Student: The target is a putative PIN-family toxin of a toxin-antitoxin system from Opitutae: MLIFDTNIWVSYSMIPNSRVATLVDELIEIESYAMSEMSFSELNDVMMRPKFNKYFSYEKRKSVLNKIAAKAKWFTPTETIHDCRDPKDNKFLELAAASRADFLITGDDDLLVLHPFRQTHILTLSAFAEQHLSK

The starting minibinder is: NEEEDDDDDLELFLFLLKEVLELLDEYEETGDEEFLRQAEKEFNAIEFIFGDDGIFGDYPEEYRDIIDKFEKAKQ

Where do they meet?

Tutor: The binder's first helix runs past target Arg49, Asn7, Ser11 and Arg19. Its second covers the target's Ile15 to Ser18 loop, along with Lys51, Phe52 and Tyr55. All structures and effects here are computed, and none is confirmed by experiment.

Student: What does L23D/F35Y/I49M do to the binder?

Tutor: Predicted binding is weaker, so the start remains the running best. Asp23 forms a salt bridge with target Arg19, which Tyr35 only grazes. Met49 trades target Ile15 for Met14 and loses isoleucine's backbone hydrogen bond to target Tyr55. These mixed changes point to no single cause.

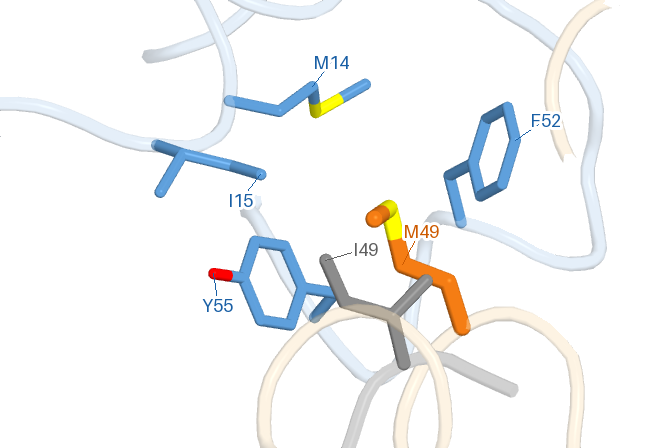
I49M beside target Met14, Ile15, Phe52 and Tyr55, with the old side chain gray, the new one orange and target residues blue. Only one of the repeated predictions is pictured each time, with dashes for its possible hydrogen bonds; the description keeps to bonds found in a majority of the models.

Student: And D5Y/E22D?

Tutor: The pair is computed to be unfavorable and is dropped. Asp5 paired with target Arg49, and Glu22 hydrogen-bonded to target Ser126. The variant cannot be placed reliably, so its contacts are unknown.

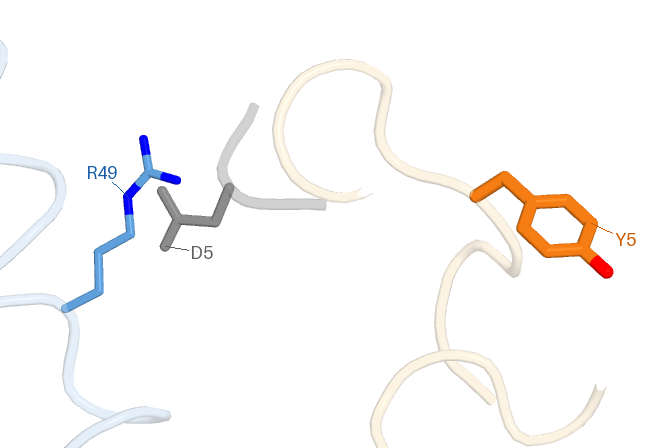
D5Y laid onto the earlier design's pose, near target Arg49.

Student: What about L23D/E26L/Q38F?

Tutor: Predicted binding is stronger, making this the running best. Asp23 adds a salt bridge to target Arg19, and Leu26 lies against that arginine. Phe38 exchanges glutamine's backbone hydrogen bond for packing along target Asn17, Ser18 and Arg19. Arginine has a charged tip on a nonpolar stem, so the combination plausibly suits both parts.

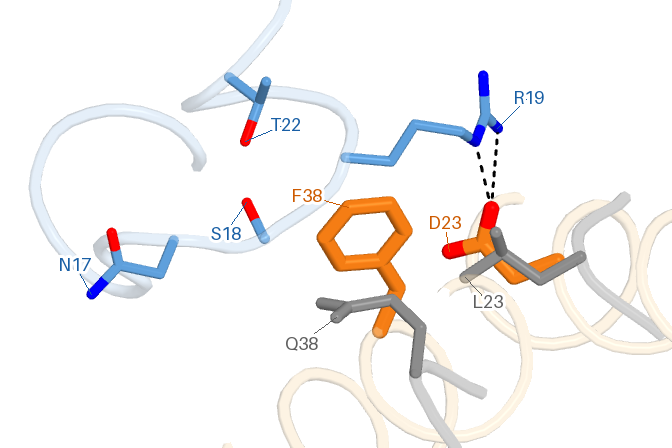
Q38F and L23D with target Asn17, Ser18, Arg19 and Thr22.

Student: How does L16D/D23S fare?

Tutor: Predicted binding is much weaker, and the design is discarded. No dependable pose emerges. Serine cannot keep Asp23's salt bridge to target Arg19, and a charge may be costly where Leu16 brushed target Ser11 and Ile15.

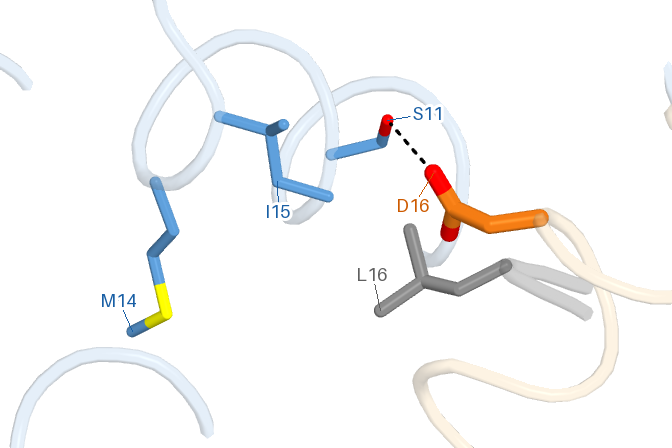
L16D near target Ser11, Met14 and Ile15.

Student: What happens with F15K/K41R/A45V?

Tutor: It is computed to be unfavorable, so nothing carries forward. Phe15 spanned target Asn7, Ile8, Ser11 and Val20, whereas lysine keeps only Asn7. Arg41 gains a hydrogen bond to target Asn17's backbone, and Val45 retains alanine's partners. Losing the ring from a partly nonpolar patch is a likely cost.

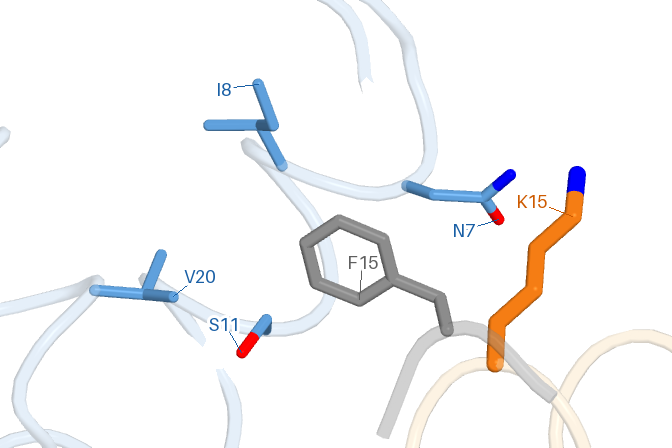
F15K with target Asn7, Ile8, Ser11 and Val20.

Student: And E19R/F38N?

Tutor: That is computed to be strongly unfavorable and is set aside. Binder Glu19's salt bridge with target Arg19 becomes an encounter between positive charges, probably repulsive, despite a new hydrogen bond to target Ser126. The smaller Asn38 no longer covers target Asn17, and binder Asp23 and Leu26 stop packing against the target arginine.

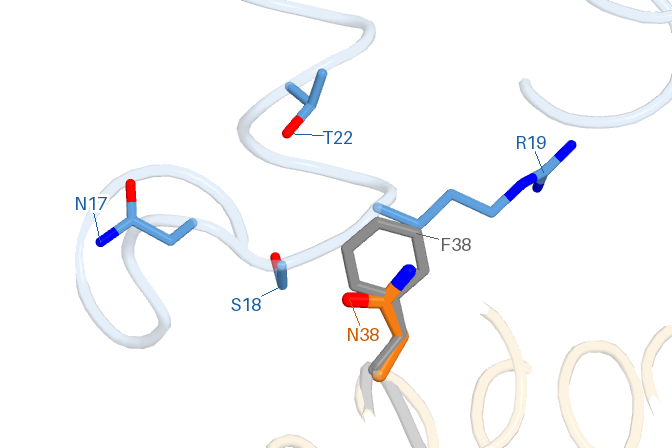
F38N beside target Asn17, Ser18, Arg19 and Thr22.

Student: What comes of E19W/E42Y/A45M?

Tutor: Predicted binding is weaker, and the running best stands. Trp19 reaches target Leu125, Tyr42 hydrogen-bonds along target Ser18 to Val20, and Met45 adds target Met14. However, binder Glu19's salt bridge goes, and binder Leu26 and Phe38 lose some packing. The added bulk may displace useful neighbors.

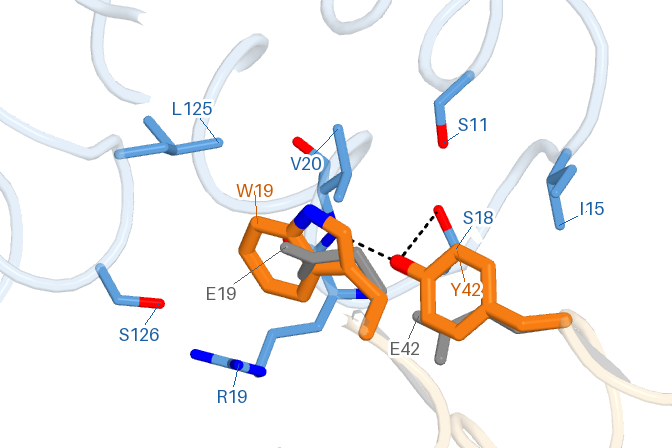
E42Y and E19W among target Ser11, Ile15, Ser18, Arg19, Val20, Leu125 and Ser126.

Student: How about E42H/F48Y/F50E?

Tutor: These mutations are computed to be unfavorable and are not kept. His42 settles against target Ile15, and Tyr48 adds a hydrogen bond to target Lys54's backbone. Glu50 pairs with target Lys51 while binder Asp53 lets go of it, so that salt bridge may merely change hands.

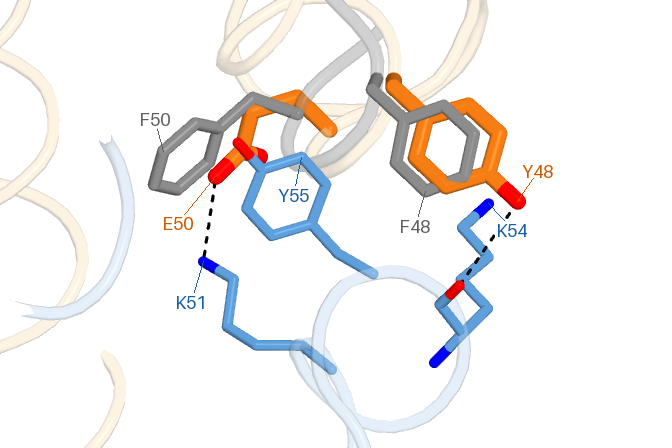
F48Y and F50E with target Lys51, Lys54 and Tyr55.

Student: What does D7R/E11S/I49M give?

Tutor: Stronger predicted binding, and a new running best. Binder position 7 has no lasting contact either way. Glu11 paired with target Lys88 but sat near the like-charged target Asp86; its serine replacement hydrogen-bonds to target Asn7. Met49 keeps target Met14, Phe52 and Tyr55. Relieving repulsion may help, though I49M, also present in an earlier weaker design, cannot be judged separately.

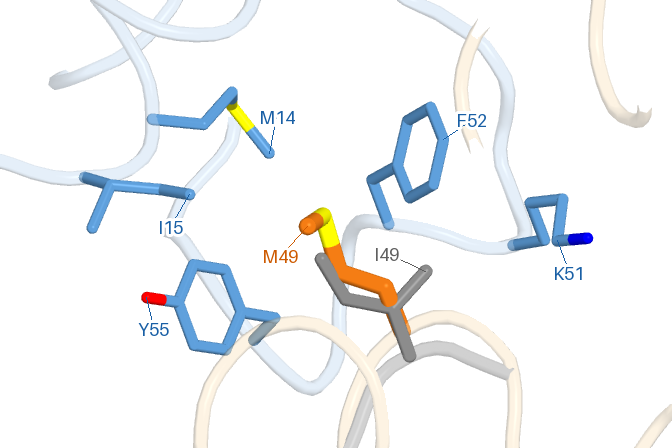
I49M with target Met14, Ile15, Lys51, Phe52 and Tyr55.

Student: And D8S/F48M?

Tutor: The pair is computed to be favorable and becomes the running best. Ser8 gives up aspartate's salt bridges to target Arg49 and Lys88, but also removes a negative charge near target Glu42, perhaps a worthwhile trade. Met48 still rests on target Tyr55, and binder Phe50 now packs against target Lys51 and Phe52.

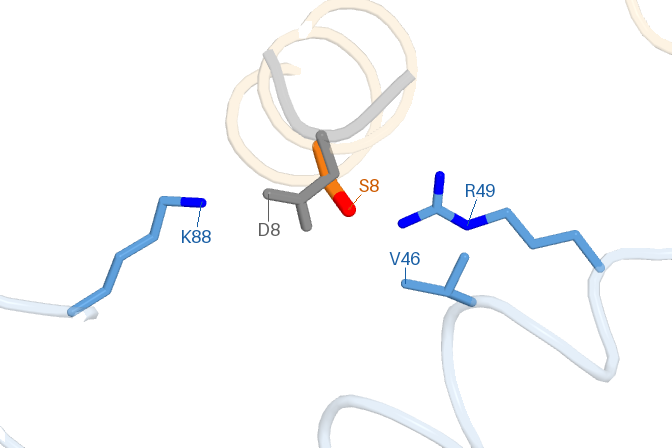
D8S near target Val46, Arg49 and Lys88.

Student: What about E19Q/K41Y/M49I?

Tutor: Predicted binding is weaker, so it is dropped. Gln19 keeps target Val20 but cannot form the salt bridge with target Arg19. Tyr41 shifts from target Ile15 to Asn17, and Ile49 loses target Met14. Both the missing charge and the shorter reach could matter.

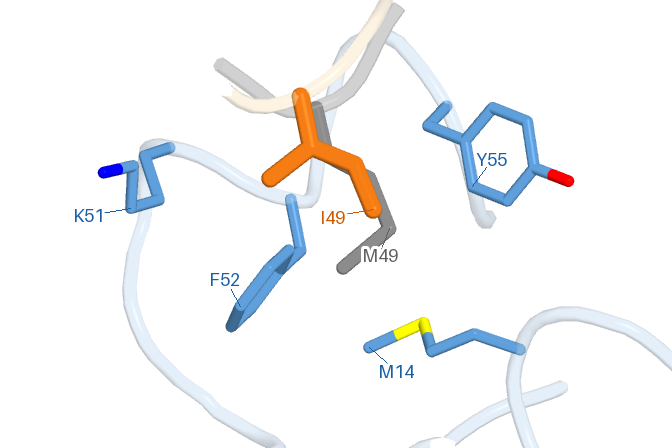
M49I beside target Met14, Lys51, Phe52 and Tyr55.

Student: How does D5S/K18S/M49G do?

Tutor: It is computed to be unfavorable, leaving the running best unchanged. Ser5 retains only a backbone hydrogen bond to target Arg49, and binder position 18 loses its faint contacts. Glycine has no side chain to fill methionine's place against target Met14, Phe52 and Tyr55, probably an important loss.

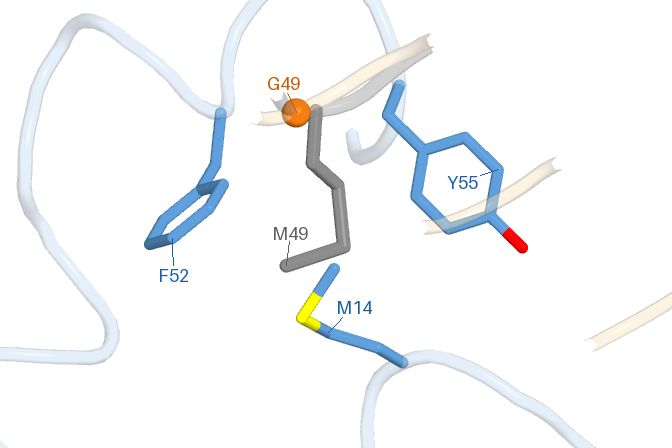
M49G with target Met14, Phe52 and Tyr55.

Student: And E22H/D23S/M49Q?

Tutor: Predicted binding comes out weaker, and the design is not kept. His22 preserves the hydrogen bond to target Ser126, but binder positions 19, 22 and 23 all lose their salt bridges to target Arg19. Gln49 hydrogen-bonds to target Lys51's backbone yet leaves Tyr55; a polar amide may suit this nonpolar patch poorly.

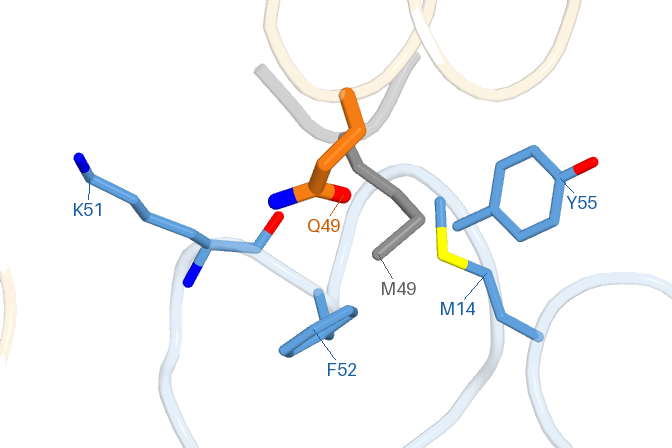
M49Q near target Met14, Lys51, Phe52 and Tyr55.

Student: What happens with D5T/E22D/F38Y?

Tutor: Predicted binding is about the same, so the running best stays. Tyr38 covers the same target residues as phenylalanine. Thr5 only packs against target Arg49, and Asp22 scarcely reaches target Arg19, so the salt bridges lost here seem dispensable. This hints that tyrosine's bulk was the trouble in D5Y/E22D, although the background differs.

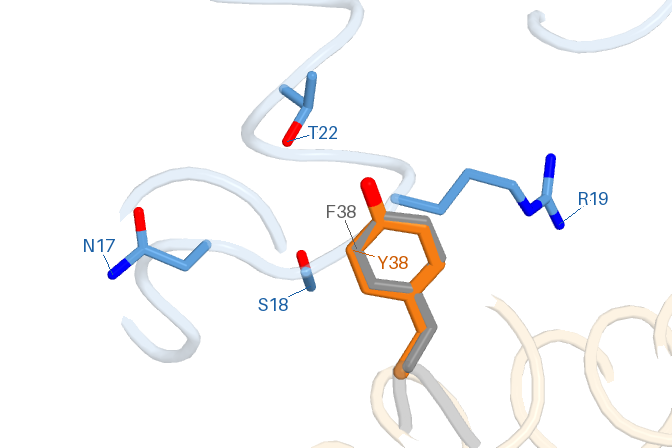
F38Y with target Asn17, Ser18, Arg19 and Thr22.

Student: What about L16N/K41I?

Tutor: The pair is computed to be roughly neutral and is not adopted. Asn16 hydrogen-bonds to target Ser11 where leucine packed, and Ile41 moves from target Ile15 to Asn17. Since neither this asparagine nor the earlier Ser23 abolishes the pose, charge at binder position 16 is the likelier problem in L16D/D23S.

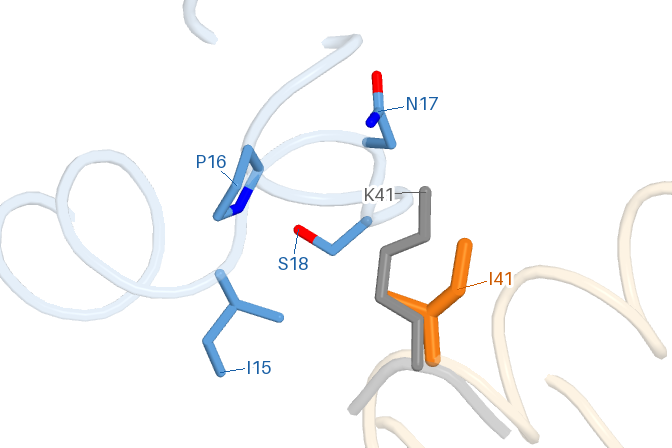
K41I beside target Ile15, Pro16, Asn17 and Ser18.

Student: And L16F/D52S/D53N?

Tutor: Weaker predicted binding, so it is set aside. Phe16 adds target Ile15 to leucine's contact with target Ser11. But Ser52 and Asn53 give up the aspartates' salt bridges to target Lys54 and Lys51, respectively, which may outweigh the extra packing.

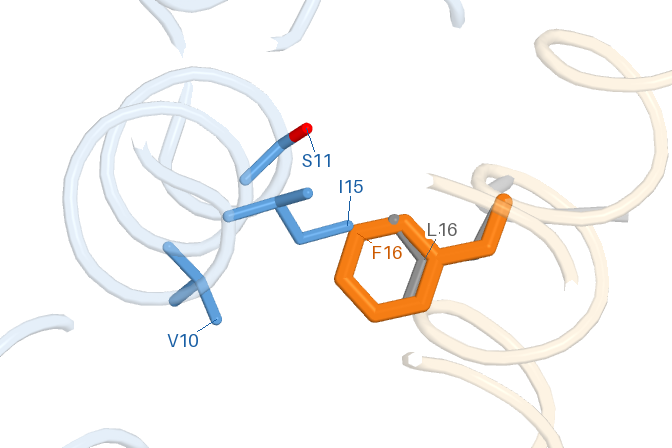
L16F with target Val10, Ser11 and Ile15.

Student: What does S11R/D23N do?

Tutor: Predicted binding barely changes, and the running best holds. Binder Arg11 keeps a hydrogen bond to target Asn7, through backbone, and adds salt bridges to target Asp86, Asp89 and Asp108. Meanwhile, Asn23 packs on target Arg19 without a charge, and binder Glu19's salt bridge disappears. Gains and losses may cancel.

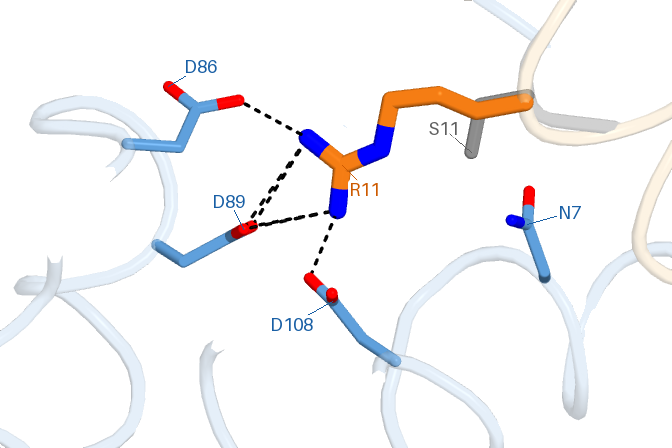
S11R among target Asn7, Asp86, Asp89 and Asp108.

Student: Which design is best overall?

Tutor: The one combining L23D/E26L/Q38F, D7R/E11S/I49M and D8S/F48M. Its modelled interface is confident, and its predicted binding is much stronger than the start's.

Its sequence is: NEEEDDRSDLSLFLFLLKEVLEDLDLYEETGDEEFLRFAEKEFNAIEMMFGDDGIFGDYPEEYRDIIDKFEKAKQ

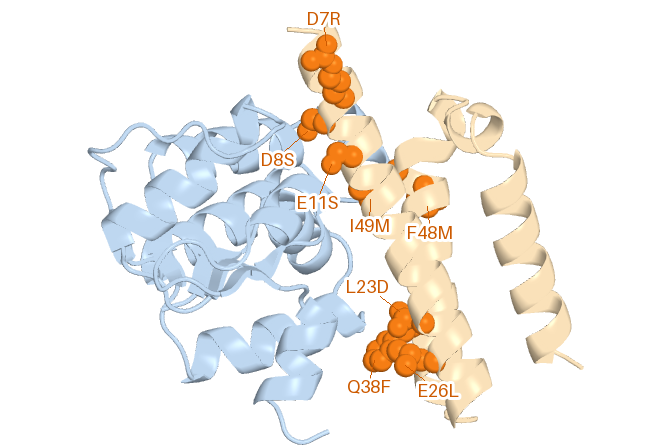
The final complex, with the target pale blue, the binder pale orange and side chains that differ from the start as orange spheres.

Student: So what does this target want?

Tutor: The mutations came in groups, so individual roles are inferred. The predictions favor surrounding target Arg19 with acids at binder positions 19 and 23, plus Leu26 and an aromatic ring at 38. They favor binder Phe15 against target Asn7 and Ile8, and a long nonpolar side chain such as Met49 against target Met14, Phe52 and Tyr55. Binder Asp52 and Asp53 complement the target's lysines, while serines at 8 and 11 suit the neighborhood of its acids.

In the binder, the predictions argue against positive charge at 15 or 19, negative charge at 16, bulk at 5, and glycine or glutamine at 49. Extra contacts alone do not ensure stronger predicted binding, especially when existing ones are lost.